Engineer: The target is the CS1 type fimbrial major subunit from Gammaproteobacteria, and the binder is a nanobody.

Target sequence: MPTEAFYVQPIGGDNWISTPQKLAYNPYTKKLDKLSKQMEAKSTIGSITGYLTNPAVMASGSDNIALSVKLGGVALSTTSTEVIKADDAKTGKLLELEVIPADAPVNGYAPGSYQGVVSMIFESEAP

Starting nanobody sequence: EVQLQASGGGLVQPGGSLRLSCAASGILFGLFNVSWYRQAPGKQREVVATIHSNGEPLYQDSVEGRFTISRDMAKNTVYLQMNSLKPEDTAVYFCNAVRRPNRLEDYWGQGTQVTVSS

The predicted pose of the binder on its target:
């Protein structure tokens, strides 16, 4: 008898999702590091879809740095998209979550303290 | 004192196989989620396989079908059978044991080097 399961969560029970994360700036390369976290996901219900509740950005006043958010290589946007098809979701997968800041413009990032929230929703529905 | 001892690394040709072992003292793996991580030079450490305390295995896409995680409760040891090895599997491999749901205990073994090269 199969046990019903649906989760998308940090591996090892790490609760980093609910704490601020810092994307380190390298002054020699002039680049921000990406956030990379290991996730586990499974669903016995159906495929797993995901979306962002708002566009992912970090802001300092009127200056923005766009954030690209990927789970298992699948880009997330405000439009729901399939991240894991049903057959793979049923067995479960280990996936990388990436939050990738846009490269600086030619003159570099404007100075400031950049902050933002990435809010993700995952769903699983029977066909 | 809790110790995780990872072993079984080595040099193999592409297409070859290795079996890694993670033996524990001071804990019983049946209470833990046990994972194999790997770290290649210049890259972040990534998980490749996990076996949950209930025996459920999960895999990263890049290794699924080639790697098998298993455990022997009598020997208190978790294994990673690595088949069809590729150069991109070259890394230091680490085992990790975490007690869920509250992450009350989190233990790491020392790494074992796996090199896949012709």
């Amino acid at each position: 008898m199969p046990t019903e399961a649906f989760y998308v969560q940090p591996i090892g029970g790490d609760n980093w999702i609910s704490t601020p994360q810092k994307l380190a700036y390298n002054p020699y390369t002039k680049k921000l590091d990406k956030l990379s976290k290991q996730m586990e996901a499974k669903s016995t219900i159906g495929s797993i879809t995901g979306y962002l509740t708002n566009p992912a950005v970090m802001a300092s006043g009127s200056d923005n740095i766009a954030l690209s958010v990927k789970l298992g290589g699948v880009a997330l946007s405000t439009t729901s998209t399939e991240v894991i098809k049903a057959d793979d979701a049923k067995t479960g997968k280990l996936l990388e979550l990436e939050v990738i800041p846009a490269d600086a413009p030619v003159n570099g990032y404007a100075p400031g303290s950049y902050q933002g929230v990435v809010s993700m929703i995952f769903e699983s529905e029977a066909p | 004192e809790v110790q995780l001892q990872a072993s079984g690394g080595g040099l193999v040709q592409p297409g070859g196989s290795l079996r890694l072992s993670c033996a524990a003292s001071g804990i019983l793996f049946g209470l833990f989620n046990v994972s194999w991580y790997r770290q290649a030079p210049g890259k972040q450490r990534e998980v490749v396989a996990t076996i949950h305390s209930n025996g459920e295995p999960l895999y990263q896409d890049s290794v699924e079908g080639r790697f098998t995680i298993s455990r022997d409760m009598a020997k208190n040891t978790v294994y990673l059978q690595m088949n069809s090895l590729k150069p991109e599997d070259t890394a230091v491999y680490f085992c990790n044991a975490v007690r869920r749901p509250n992450r009350l205990e989190d233990y790491w073994g020392q790494g074992t080097q796996v090199t896949v090269s012709s």

Every structure and outcome here is computed: a prediction model's view of the interface, not a laboratory assay, decides how each mutation is labelled. Numbering runs sequentially along each chain. Trial 1 is R103K, in CDR3 of the starting design. How do you categorise it: affinity-enhancing, affinity-reducing or affinity-neutral?

Analyst: Affinity-neutral, by prediction. In the starting design, the binder's R103 hydrogen-bonds to the backbone of the target's G12 and packs against G12 and D14. K103 gives those up but forms a salt bridge with the target's D14. Both side chains are positively charged, so one polar interaction probably makes up for the other. The starting design remains the current lead, with R103 in place.

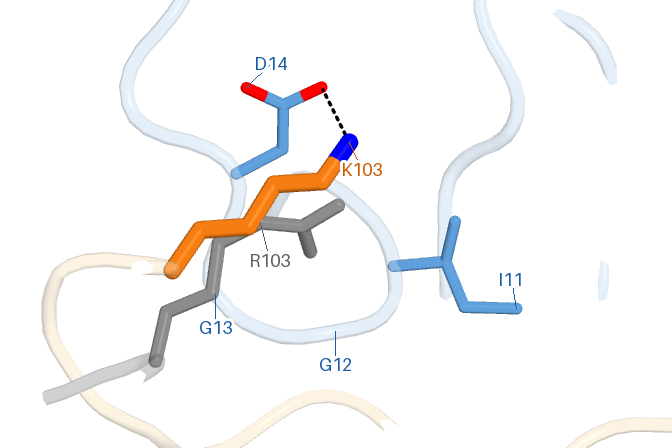
Close-up of R103K, with the old side chain in gray, the new one in orange and the target's I11, G12, G13 and D14 in blue. Here and below, any dashes link polar atoms that lie close in one sampled model; the discussion ignores those that don't recur across predictions.

Engineer: Trial 2 is S35G, in CDR1. Is the variant predicted to be the better binder?

Analyst: No, it is predicted to be far worse. The binder's S35 only grazes the target's I11, and the model cannot place G35 with any confidence. So slight a contact does not account for so large a drop. Glycine makes a chain more flexible, which may unsettle this part of the binder, but that is only an inference. S35 stays.

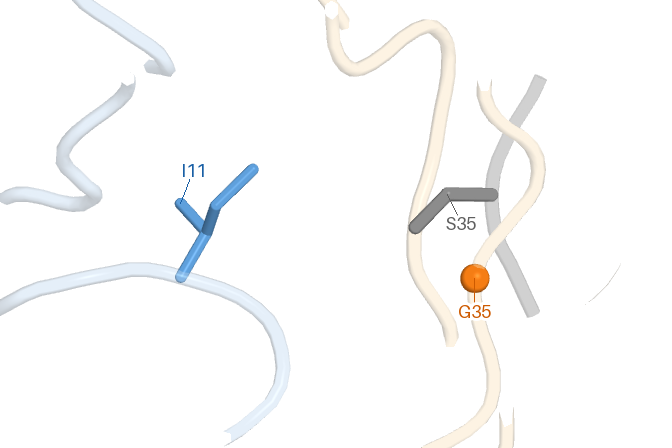
Close-up of S35G beside the target's I11.

Engineer: Trial 3 is L58Y, in CDR2. Which way does predicted binding move?

Analyst: Downward, and by a large margin. The binder's L58 packs against G92, K93 and L94 of the target. With tyrosine there, the model no longer settles on a trustworthy position for the residue, so that packing cannot be counted on. The likely reason is size: tyrosine is bulkier than leucine, and it also brings a polar hydroxyl to a greasy contact. The current lead keeps L58.

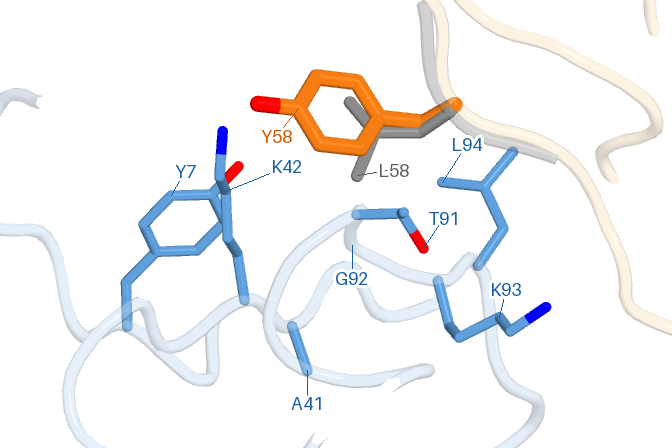
Close-up of L58Y, the variant laid onto the earlier design's pose, with the target's Y7, A41, K42, T91, G92, K93 and L94.

Engineer: Trial 4 returns to CDR1 with S35K. How do you categorise it?

Analyst: Affinity-reducing, as predicted. The serine's light touch on the target's I11 gives way to a lysine whose placement the model is unsure of. A long, charged side chain is probably a poor match for a spot beside hydrophobic I11. That cannot be the whole story at position 35, since glycine is small and uncharged and is predicted to do badly too. S35 stays again.

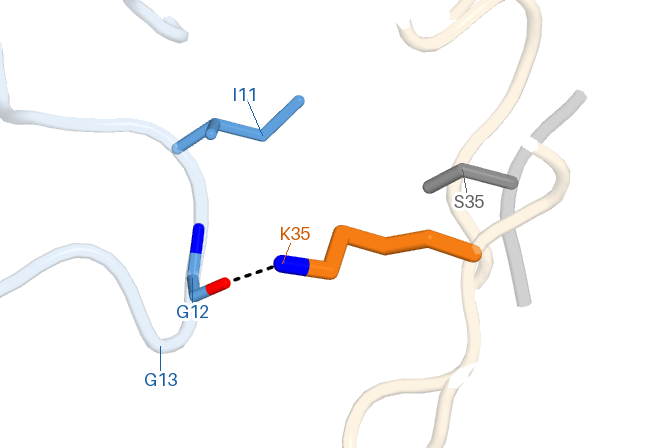
Close-up of S35K with the target's I11, G12 and G13.

Engineer: Trial 5 is E56D, in CDR2. Is this variant predicted to be the better binder?

Analyst: Yes, predicted better. The binder's E56 forms a salt bridge with the target's K42 and also packs against it. D56 keeps the salt bridge, while the packing drops out. Aspartate carries the same negative charge on a shorter side chain, so the charge pairing seems to matter more here than the extra reach. E56D is carried forward, and the current lead now has D56.

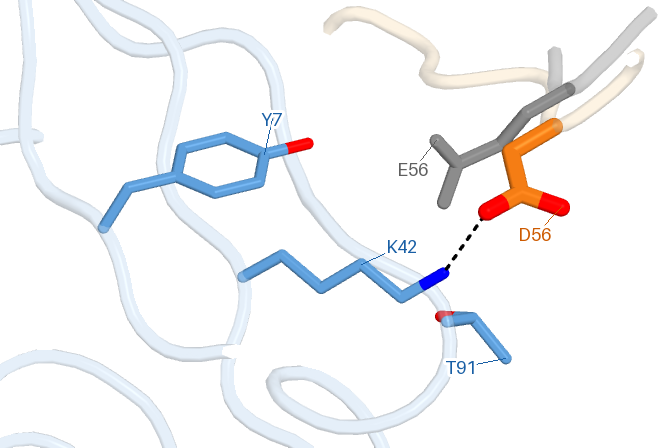
Close-up of E56D with the target's Y7, K42 and T91.

Engineer: Trial 6 puts Y59D, also in CDR2, into that lead. Which direction does binding take?

Analyst: Downward, with a large predicted loss. The binder's Y59 shares a backbone-to-backbone hydrogen bond with the target's L94, and the model has no firm position for D59. Any residue has a backbone, so the side chain must matter indirectly. Swapping a large aromatic ring for a small charged group probably disturbs how this stretch is held. Y59 stays.

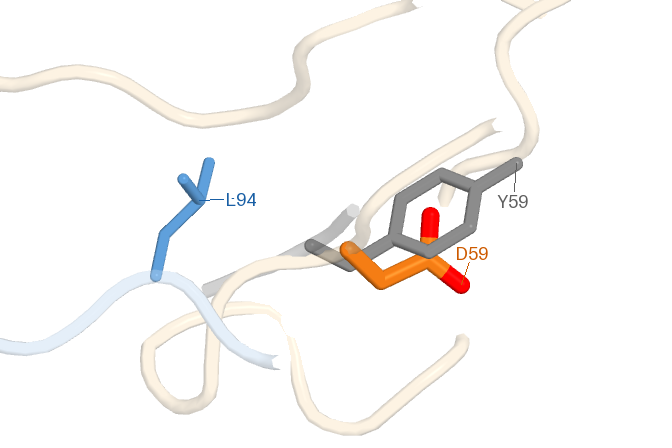
Close-up of Y59D, the variant laid onto the earlier design's pose, with the target's L94.

Engineer: Trial 7 is Y59E, a longer acid at the same position. Which category does it fall into?

Analyst: Affinity-reducing, and strongly so in the prediction. The backbone pairing with the target's L94 is again no longer reliably modelled. Glutamate is longer than aspartate but still charged and without a ring, so added length does not appear to make up for losing the tyrosine. The current lead is unchanged.

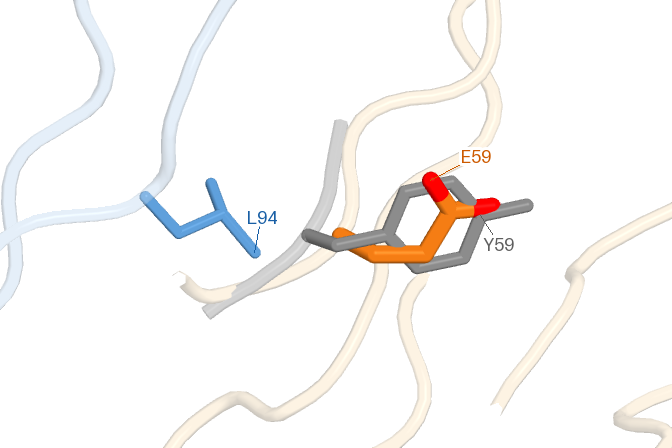
Close-up of Y59E, the variant laid onto the earlier design's pose, with the target's L94.

Engineer: Trial 8 is D56G, at the CDR2 position that changed in trial 5. Is it predicted to be the better binder?

Analyst: No, predicted worse. The binder's D56 holds a salt bridge with the target's K42, and G56 makes no lasting contact with the target. Elsewhere, the binder's T50 picks up packing against the target's I11, but the overall prediction still falls. Glycine has no charge to offer the lysine, which is the simplest explanation. D56 stays.

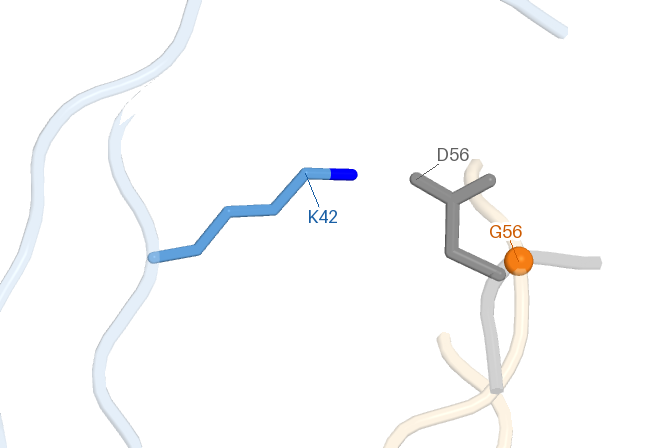
Close-up of D56G with the target's K42.

Engineer: Trial 9 is Y59V, which places an uncharged, greasy residue at 59. Which way does binding go?

Analyst: Downward, again by a wide predicted margin. The tyrosine's backbone hydrogen bond with the target's L94 is not recovered with confidence. Charge cannot be the only problem at this position, because valine has none. Valine is also much smaller than tyrosine and has no ring, and either difference could matter. Y59 remains in the lead.

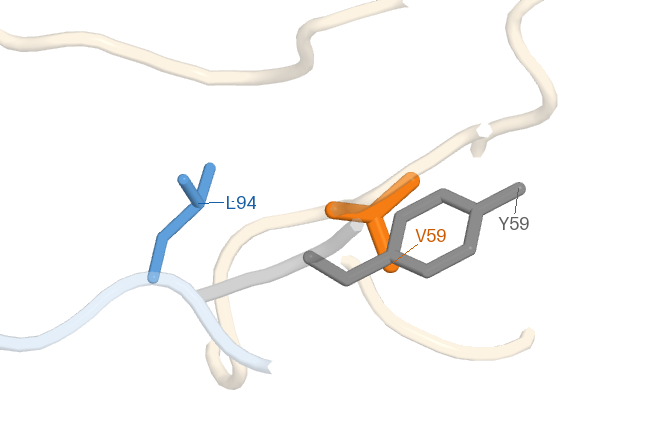
Close-up of Y59V with the target's L94.

Engineer: Trial 10 is Y59M, a longer hydrophobic side chain at the same place. How do you categorise it?

Analyst: Affinity-reducing, with another large predicted drop. Once more the model gives no dependable placement for residue 59, so the pairing with the target's L94 is in doubt. Methionine is greasy and fairly long, yet it lacks an aromatic ring. The ring is what all four replacements at this position are missing, so it is the likeliest requirement. Y59 stays.

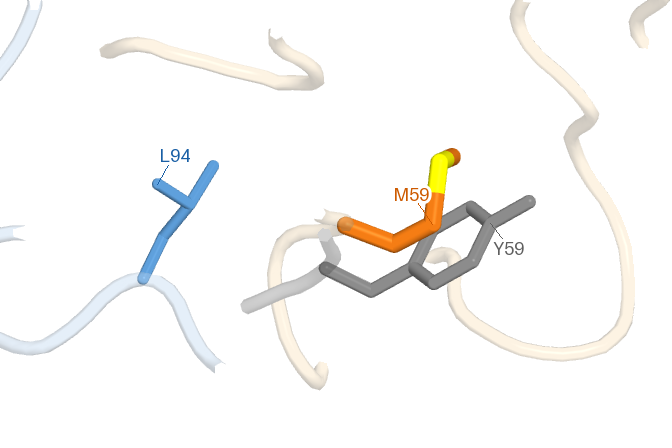
Close-up of Y59M with the target's L94.

Engineer: Trial 11 is G30S, in CDR1. Is the variant predicted to be the better binder?

Analyst: No, predicted comparable. Neither G30 nor S30 makes a steady contact with the target. The modelled difference lies elsewhere: the binder's R100, in CDR3, loses its salt bridge with the target's E40. As the ranking barely moves, that salt bridge may not be decisive. The current lead keeps G30.

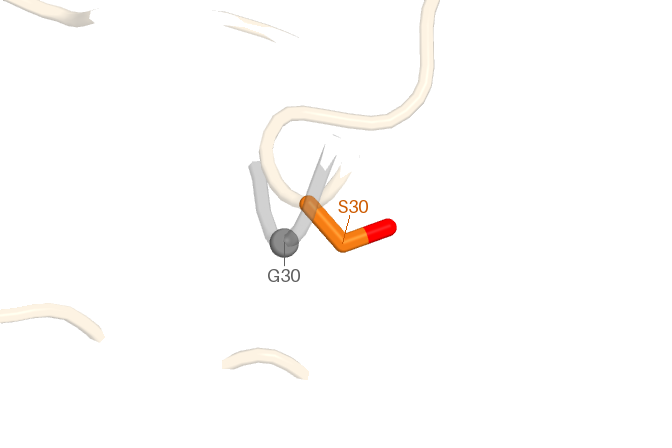
Close-up of G30S, with no target residue near enough to be drawn.

Engineer: Trial 12 is N102P, in CDR3. Which direction does binding move?

Analyst: Upward: binding is predicted to improve. Position 102 has no steady contact with the target before or after, so any benefit is indirect. In the new model, the binder's T50 packs against the target's I11, and R100 hydrogen-bonds to the backbone of the target's P10. Proline is more rigid than asparagine and may favor a helpful loop shape. N102P joins E56D in the current lead.

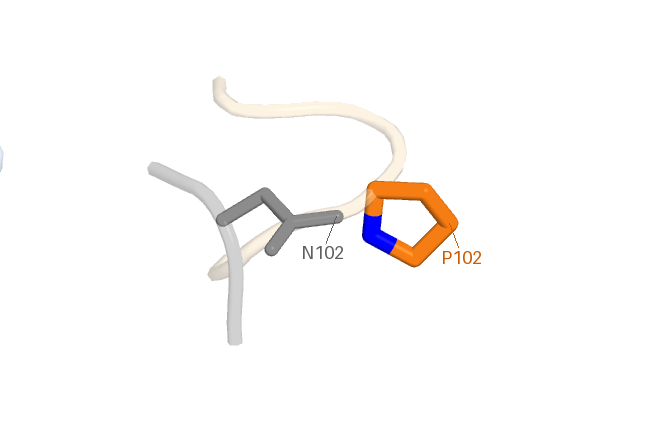
Close-up of N102P, the old binder laid onto the new pose, with no target residue near enough to be drawn.

Engineer: Trial 13 is P101L, right beside the new proline. How do you categorise it?

Analyst: Affinity-enhancing, by prediction. The contacts do not explain why: residue 101 has no steady contact with the target in either version, and the binder's R100 even loses its hydrogen bond to the backbone of the target's P10. A change in the loop's shape is possible, but nothing here demonstrates it. P101L is carried forward, so the lead now has D56, L101 and P102.

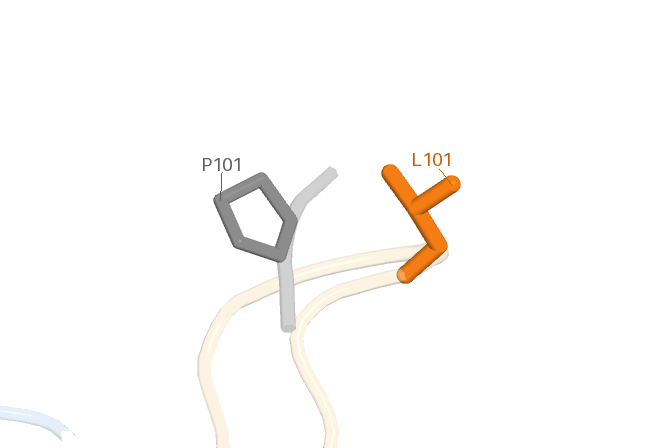
Close-up of P101L, with no target residue near enough to be drawn.

Engineer: Trial 14 is L58S, back in CDR2. Is this variant predicted to be the better binder?

Analyst: No, it is predicted to be far worse. The binder's L58 packs against the target's G92, K93 and L94, and the model cannot confidently position S58. Serine is small and polar, so it probably cannot replace leucine's hydrophobic packing. Bulky tyrosine also does poorly here, which suggests that both greasiness and size matter. L58 stays.

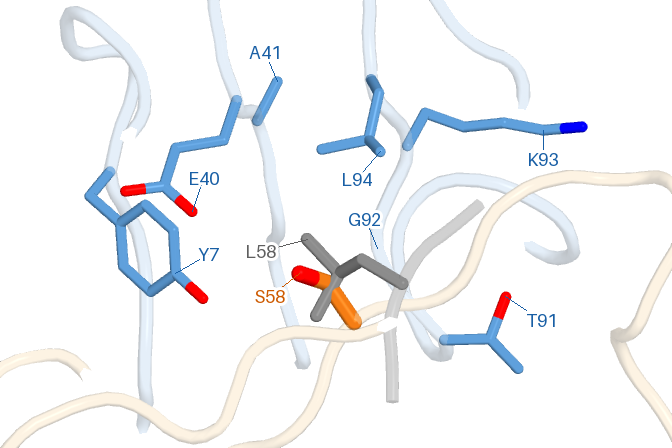
Close-up of L58S with the target's Y7, E40, A41, T91, G92, K93 and L94.

Engineer: Trial 15 is F29L, in CDR1. Which way does binding go?

Analyst: No directional change is predicted. Neither F29 nor L29 has a steady contact with the target. Both are hydrophobic, and without a contact to gain or lose, a similar ranking is unsurprising. The current lead keeps F29.

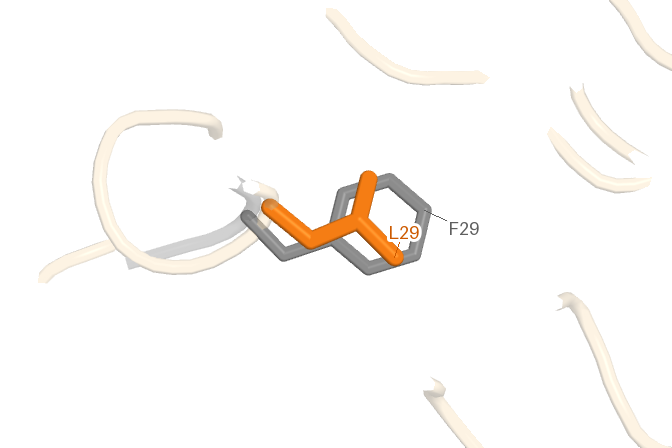
Close-up of F29L, with no target residue near enough to be drawn.

Engineer: Trial 16 is N96T, in CDR3. How do you categorise it?

Analyst: Affinity-reducing, as predicted. Residue 96 does not hold a steady contact with the target in either form, but the binder's L58 loses its packing against the target's K93. The effect therefore looks indirect, and the contacts do not show how it travels from position 96 to 58. N96 stays.

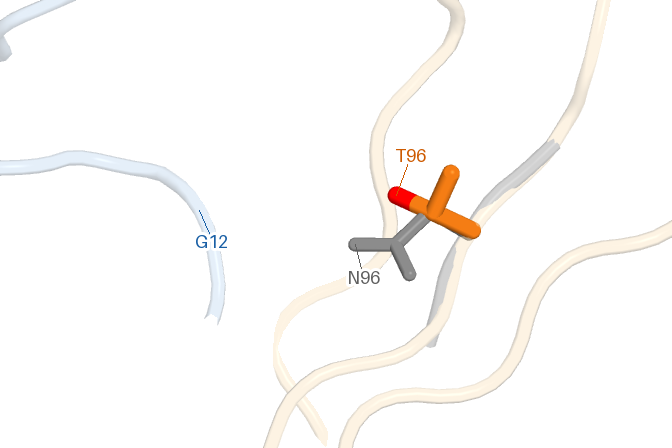
Close-up of N96T with the target's G12.

Engineer: That is the last trial. Which design leads, and what does this target want from a binder?

Analyst: The final lead is the starting nanobody with E56D/P101L/N102P. It is predicted to be far better than the start, though its modelled interface is only moderately confident.

Final nanobody sequence: EVQLQASGGGLVQPGGSLRLSCAASGILFGLFNVSWYRQAPGKQREVVATIHSNGDPLYQDSVEGRFTISRDMAKNTVYLQMNSLKPEDTAVYFCNAVRRLPRLEDYWGQGTQVTVSS

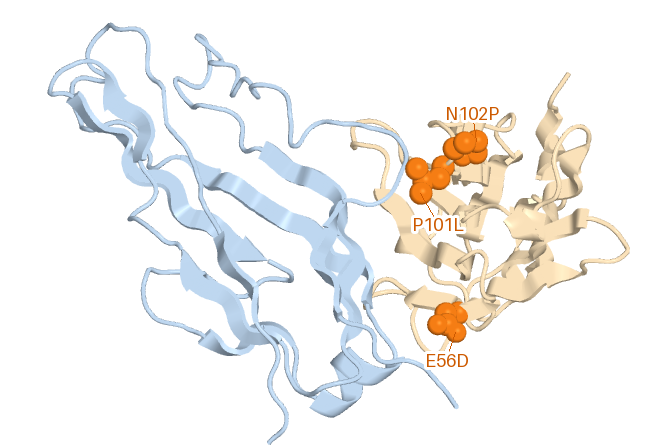
The whole final complex, target in pale blue and binder in pale orange, with the side chains that differ from the start as orange spheres.

The predictions favor a CDR2 that lies along the target's G92, K93 and L94. Position 58 wants leucine: tyrosine and serine both fail there. Position 59 wants tyrosine, as acids and non-aromatic hydrophobic residues all fall far behind, though no other aromatic is tried. Position 56 wants a negative charge facing the target's K42, with aspartate preferred to glutamate and glycine a step back. The binder's D61 and E64 also pair with the target's K93, and V47 packs against I11, Q38 and L94. None of these three is tested, so keeping them is the cautious choice.

In CDR1, serine at 35 is favored over glycine or lysine, for reasons the contacts leave unclear. Positions 29 and 30 tolerate the single changes tried. In CDR3, arginine and lysine rank alike at 103, whereas leucine at 101 and proline at 102 help without steady contacts of their own. Threonine at 96 is best avoided. The broad lesson is to protect the CDR2 contacts, match the target's lysines with acids, and remember that residues away from the interface can still shift the prediction.